The target was a GIY-YIG nuclease family protein from Aeromonas.

Target sequence: MVLVEEVQLPKADKGYIYFADITLNGETFTKVGYSQNPNRRFTYDLSEFELDEVQIRFRNIIPMMEWMYDFPEGTPRASYWEEFLHTVMRKSGCWHEPEHEFSGSTECYLLSPREYKAAIDYLEEQLQMMAPPNGWCIPYSMD

Starting minibinder sequence: SLAARRRETFKGRYRLTLELKKDGVSAAEARRRVEAFLREKLGDDERGISLMLDFTEFIMNRR

Co-folded model of the target and the binder:
Amino acid sequence: MVLVEEVQLPKADKGYIYFADITLNGETFTKVGYSQNPNRRFTYDLSEFELDEVQIRFRNIIPMMEWMYDFPEGTPRASYWEEFLHTVMRKSGCWHEPEHEFSGSTECYLLSPREYKAAIDYLEEQLQMMAPPNGWCIPYSMD
Amino acid sequence: SLAARRRETFKGRYRLTLELKKDGVSAAEARRRVEAFLREKLGDDERGISLMLDFTEFIMNRR
């Protein structure tokens, strides 16, 4: 059985980038991904494991807004910013290959609080080069 | 302002990057040309230059 701590999703134009802490057979890591519905992303992909416990807790779910895709030469696909973030994070030395393969297991990391903050800050800085609403920032929780 | 200068430079750099990719320029050569453009526009804004070069590398190496 897969246990997901479901969260109330903020309104989004283009789905969500999520940071999900996954515990899979005693191993804990963070998956960074993109989904139209993060609460349902893993329900069936991890249900085939013969494991005592699969737990998923979202550190962050970032609503992607239409202004983030207003590029001069056309609108990229909705997963664009998540793809971009992976190219940077994979080079930062926190990339992690989980013991067990699953859909998305190549997009996982071991993120200390400092590394998590750095990833959020980097993404925010990149998005602030688009035309954000006044005062916009990525929601960030210390909880 | 710094934010406005970065946004305007970002637009020009984005167009340059796409044109170089369309023309088949190597990622390494595209980085050099885009960096020269960024130095001209942003001067001593090293963080802005770094952020914008990361974008260029992503676009050039994407599929």

All structures and binding effects described here are computed predictions, not experimental findings.

## Round 1: E19T

The replacement E19T made predicted binding much stronger. Position 19 lay in the binder's first helix, where neither glutamate nor the smaller, uncharged threonine kept steady contact with the target. Binder Arg7 gained a hydrogen bond to the backbone of target Gln128, which suggested an indirect effect, but the contacts did not explain so large a gain. E19T became part of the parent sequence, the best design so far and the basis for the next round.

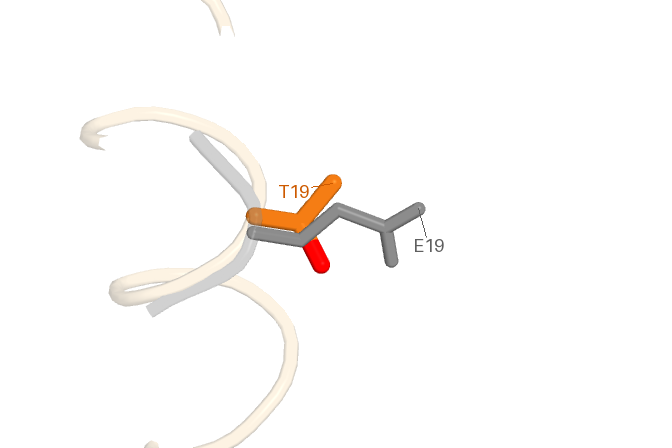
E19T in close-up, with the old side chain gray and the new one orange; target residues, blue in close-ups, are too distant to appear here. In every panel, a dashed line is a polar contact in that particular model; some don't hold up in repeat predictions, and the text doesn't count them.

## Round 2: A27E

With A27E, predicted affinity fell. The replacement put a longer, negatively charged side chain in the binder's second helix. Neither alanine nor glutamate consistently reached the target, so the contacts left the loss unexplained. Ala27 stayed.

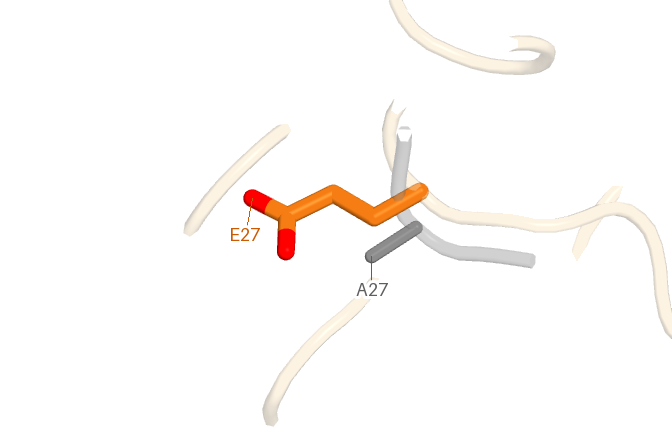
A27E in close-up, with no target residue near enough to draw.

## Round 3: L51T

Predicted binding was far weaker after L51T. In the binder's third helix, Leu51 had nestled against target Tyr122, Glu125, Gln126 and Met129, while its backbone hydrogen-bonded to Gln126. The threonine variant could not be placed reliably on the target. A shorter, more polar side chain probably covered this surface poorly, and threonine's branching near the backbone may also have strained the helix. Leu51 was retained.

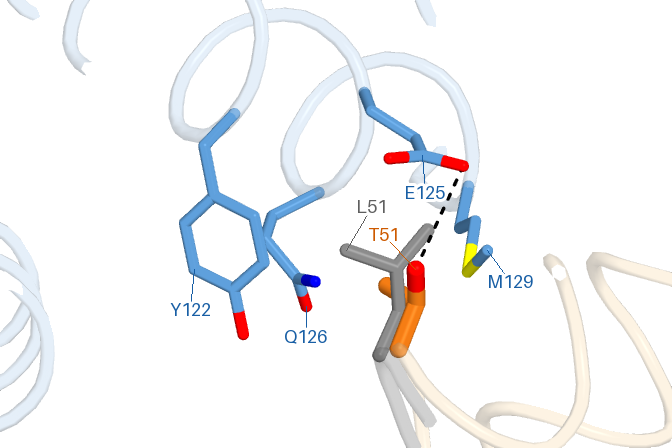
L51T beside target Tyr122, Glu125, Gln126 and Met129.

## Round 4: F58W

F58W sharply lowered predicted affinity. Binder Phe58, farther along the third helix, had rested against Tyr80, Glu83, Phe84 and Thr87 on a target helix. Tryptophan gave no dependable binding arrangement, perhaps because its double ring was too bulky for a site that suited a plain phenyl ring. The parent sequence kept Phe58.

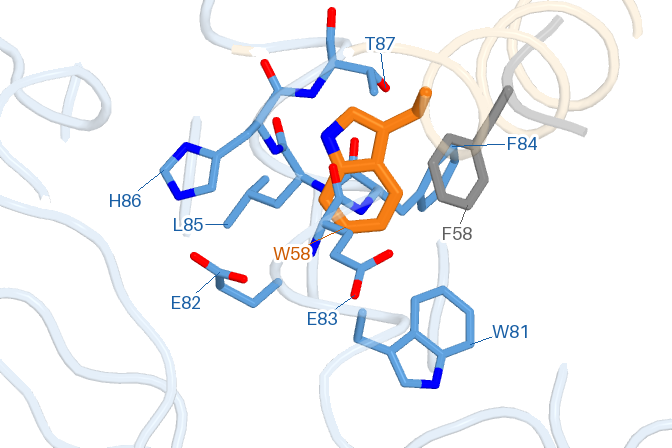
F58W overlaid on the parent pose, with target residues including Glu83, Phe84 and Thr87.

## Round 5: R63D

Replacing the binder's last residue, R63D, gave weaker predicted binding. Arg63, in the terminal loop, had been close to another positive charge, target Arg77. Aspartate removed that potential repulsion but found no lasting partner. Binder Arg47 gained packing against target Glu125, as did binder Phe55 against target Trp81, so the contacts did not account for the decline. R63D was dropped.

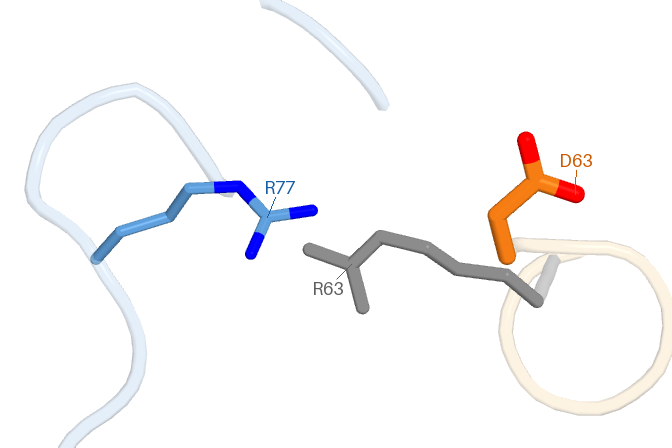
R63D shown with target Arg77.

## Round 6: R13Q

Predicted affinity rose with R13Q. This first-helix replacement removed a positive charge while keeping a polar, helix-friendly side chain. Neither residue engaged the target steadily. Elsewhere, binder Phe55 picked up a contact with target Trp81, but that had also appeared in round 5 without an overall benefit, leaving the cause uncertain. R13Q joined E19T in the parent sequence.

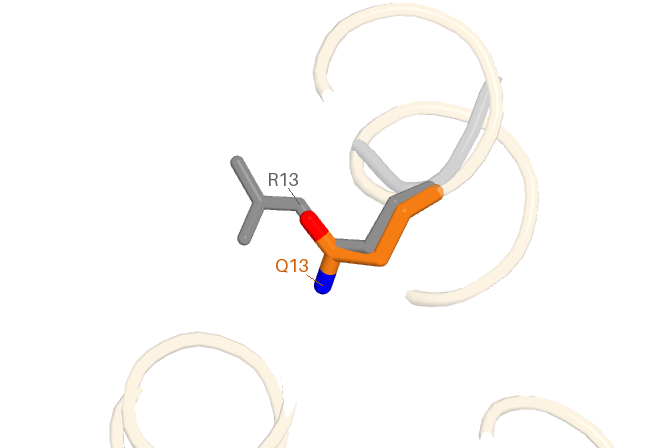
R13Q in close-up, with no target residue within drawing range.

## Round 7: F55Y

F55Y made predicted binding much weaker. From the third helix, binder Phe55 had contacted an aromatic cluster formed by target Phe71, Tyr80, Trp81 and Phe84. With tyrosine, the binder shifted and position 55 had no stable hold on the target. Binder Lys11 also lost its contact with target Pro72, and binder Arg62 its salt bridge to target Glu83.

Tyrosine added only a hydroxyl, but that group needs room and a hydrogen-bond partner, and it was probably hard to accommodate in this largely nonpolar patch. Phe55 stayed.

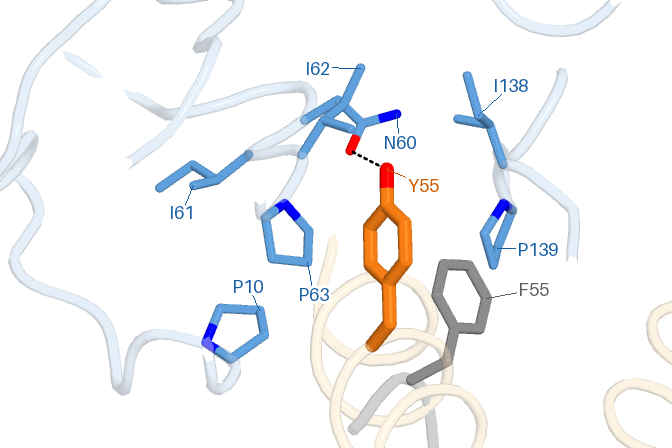
F55Y with the two binders superimposed, near target residues including Asn60, Ile61, Ile62 and Pro63.

## Round 8: F55H

Predicted affinity fell steeply with F55H. Where binder Phe55 had met the target's aromatic cluster, histidine offered a smaller, more polar ring, and no trustworthy pose emerged. The site seemed to need hydrophobic surface as well as a flat shape. The parent sequence was unchanged.

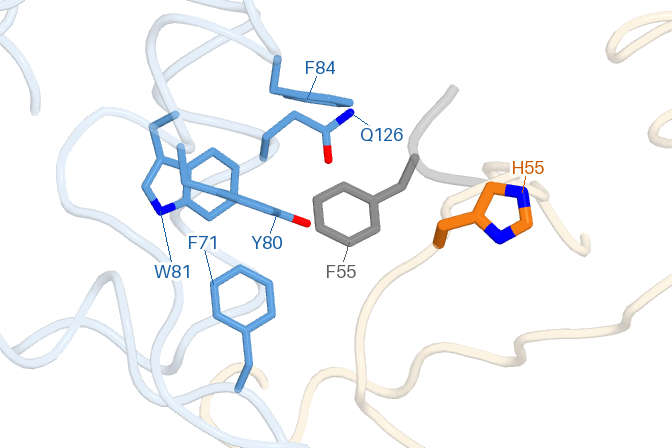
F55H overlaid on the parent pose, among target Phe71, Tyr80, Trp81, Phe84 and Gln126.

## Round 9: F55V

The replacement F55V left predicted binding far weaker. Valine kept the position nonpolar, yet the binder's placement became uncertain. Its short, branched side chain probably could not span the target rings that phenylalanine had reached. Together, the replacements at binder position 55 suggested that size, shape and hydrophobicity all mattered, and Phe55 remained.

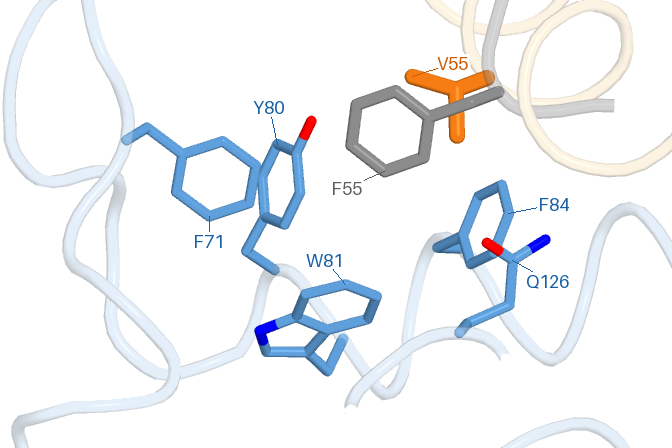
F55V superimposed on the parent pose, with target Phe71, Tyr80, Trp81, Phe84 and Gln126.

## Round 10: Y14V

After Y14V, predicted affinity was about the same. Binder Tyr14, in the first helix, had lain along the target loop of Phe71, Pro72 and Glu73. Valine reached only Pro72, and binder Lys11 lost its own contact with that proline. Giving up this packing at little cost suggested that the tyrosine ring had contributed only modestly. With no clear gain, the replacement was not kept.

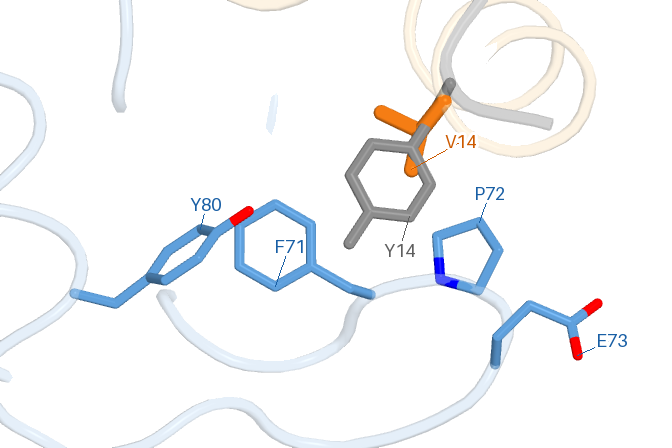
Y14V next to target Phe71, Pro72, Glu73 and Tyr80.

## Round 11: L18M

L18M left predicted binding essentially unchanged. One turn farther along the first helix, binder Leu18 had leaned against target Glu73, whereas the more flexible methionine only grazed it. Close packing here appeared to matter little. The parent sequence kept leucine.

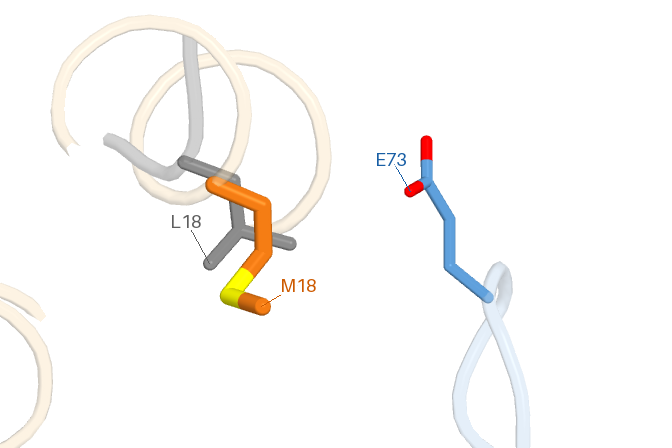
L18M alongside target Glu73.

## Round 12: Y14H

With Y14H, predicted affinity was higher. Binder Tyr14 had packed along target Phe71, Pro72 and Glu73; histidine kept the Phe71 contact and formed hydrogen bonds to target Glu73 and Tyr80. Neighboring binder Arg15 gained packing against Glu73 and a hydrogen bond to it through its own backbone, although binder Phe55 lost touch with Phe71.

Histidine's compact ring can both donate and accept hydrogen bonds, which probably let it use polar partners that tyrosine and valine had missed. Y14H was carried forward.

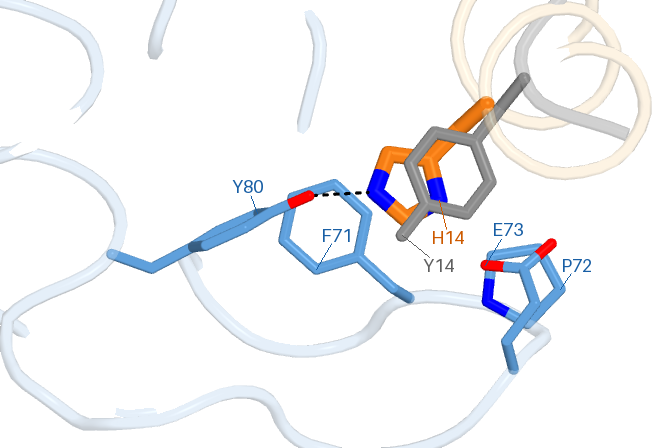
Y14H with target Phe71, Pro72, Glu73 and Tyr80.

## Round 13: F58Y

F58Y weakened predicted binding. Tyrosine preserved binder Phe58's contacts with target Tyr80, Phe84 and Thr87, but not with Glu83. Binder Arg62 lost its salt bridge to Glu83, and binder Arg15 its packing and backbone hydrogen bond with target Glu73, while binder Phe55 regained target Phe71. The added hydroxyl may have nudged the interface out of its preferred fit. The replacement was discarded.

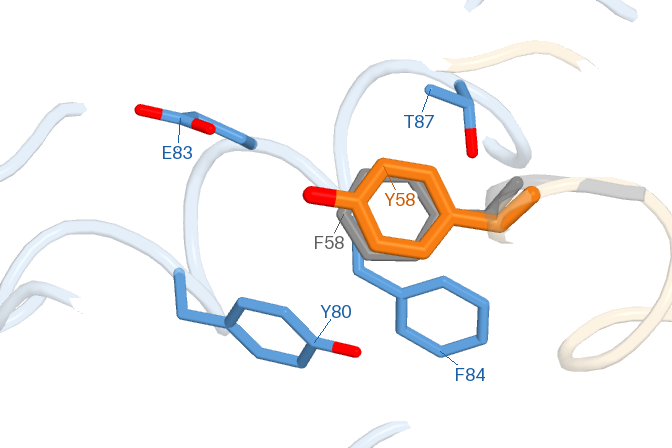
F58Y beside target Tyr80, Glu83, Phe84 and Thr87.

## Round 14: H14L

Predicted affinity fell with H14L. Leucine sat against target Phe71 and Pro72 but could not reproduce histidine's hydrogen bonds to Glu73 and Tyr80. Binder Phe10 and Lys11 lost contact with target Phe71 and Pro72, respectively, and binder Arg15 lost its backbone hydrogen bond to Glu73. Binder Phe55 touched Phe71 again, but nonpolar packing apparently could not make up for the polar network. His14 stayed.

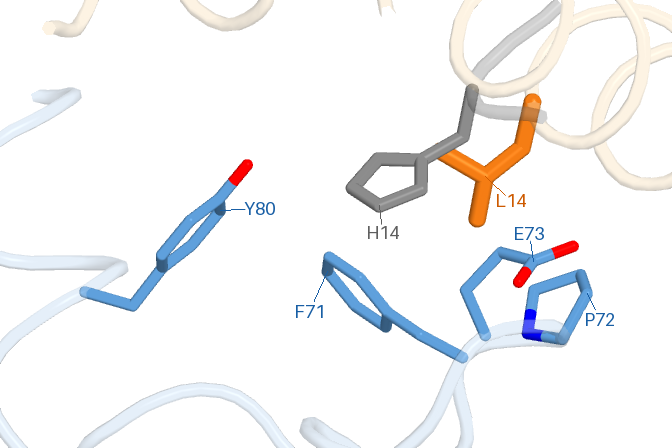
H14L near target Phe71, Pro72, Glu73 and Tyr80.

## Round 15: F58H

F58H gave much lower predicted affinity. Binder Phe58 had covered target Tyr80, Glu83, Phe84 and Thr87, whereas the histidine variant yielded no convincing complex. Tryptophan, tyrosine and histidine had each altered the ring's dimensions and added a polar group, so the site seemed to favor both the size and the nonpolar character of phenylalanine. Phe58 was retained.

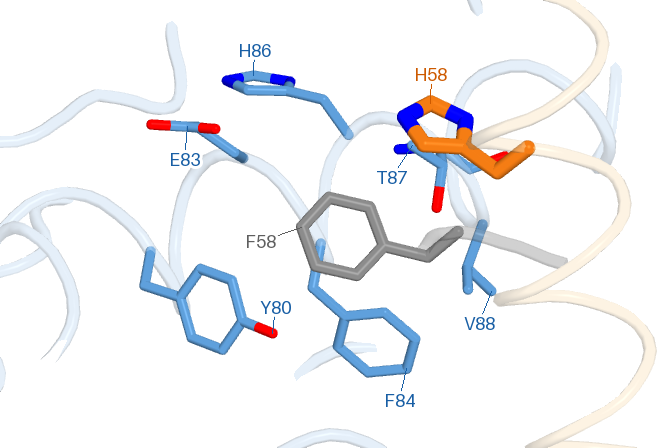
F58H overlaid on the parent pose, with target residues including Tyr80, Glu83, Phe84 and Thr87.

## Round 16: F55H

F55H, now made in the parent sequence carrying His14, produced weaker predicted binding. Histidine preserved binder Phe55's packing against target Tyr80, Trp81 and Phe84 and added hydrogen bonds to Tyr80 and Gln126. However, binder Leu51 lost target Met129, and binder Arg15 lost its packing and backbone hydrogen bond with target Glu73.

The setback was milder than in round 8, but the new hydrogen bonds probably did not repay those losses and the cost of burying a polar ring. Phe55 was kept.

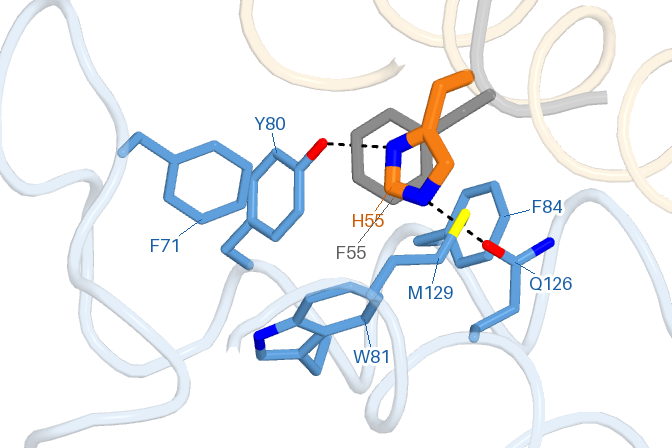
F55H among target Phe71, Tyr80, Trp81, Phe84, Gln126 and Met129.

## The resulting design

The best design overall was E19T+R13Q+Y14H, with much stronger predicted binding than the starting sequence and a confidently modelled interface.

Final sequence: SLAARRRETFKGQHRLTLTLKKDGVSAAEARRRVEAFLREKLGDDERGISLMLDFTEFIMNRR

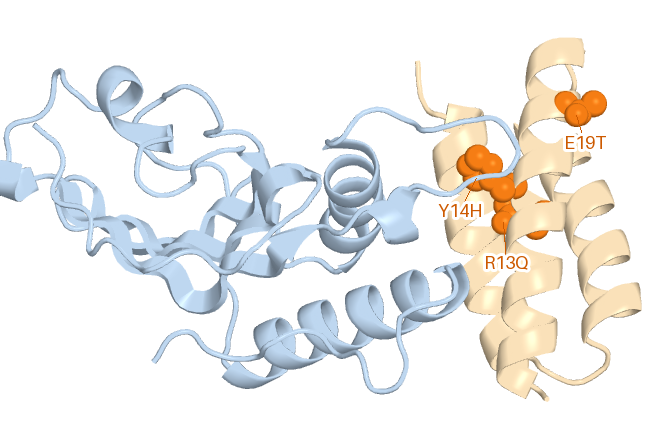
The whole final complex, with the target pale blue, the binder pale orange and the side chains changed by E19T+R13Q+Y14H as orange spheres.

## What this target wanted from a binder

The predictions favored a closely fitted hydrophobic face on the binder's third helix: leucine at 51 against the target helix bearing Tyr122 and Met129, phenylalanine at 55 against target Tyr80, Trp81 and Phe84, and phenylalanine at 58 against target Tyr80, Glu83, Phe84 and Thr87. On the first helix, they favored histidine at 14, hydrogen-bonded to target Glu73 and Tyr80, while position 18 tolerated leucine or methionine.

Other modelled contacts were never tested by replacement. Binder Phe10 packed against target Phe71, Trp81, Met129 and Met130, and binder Asp54 hydrogen-bonded to target Tyr122. Salt bridges ran from binder to target: Arg6 and Arg47 to Glu125, Lys11 to Asp70, Arg15 to Glu73, Glu57 to Lys91, and Arg62 to Glu83.

Outside the main contacts, the predictions preferred neutral Gln13 and Thr19 on the binder and disfavored acidic residues at 27 and 63, for unclear reasons. The clearest thing to avoid was resizing binder positions 51, 55 and 58 or making them more polar: every replacement tried there lowered predicted affinity, even one that added hydrogen bonds.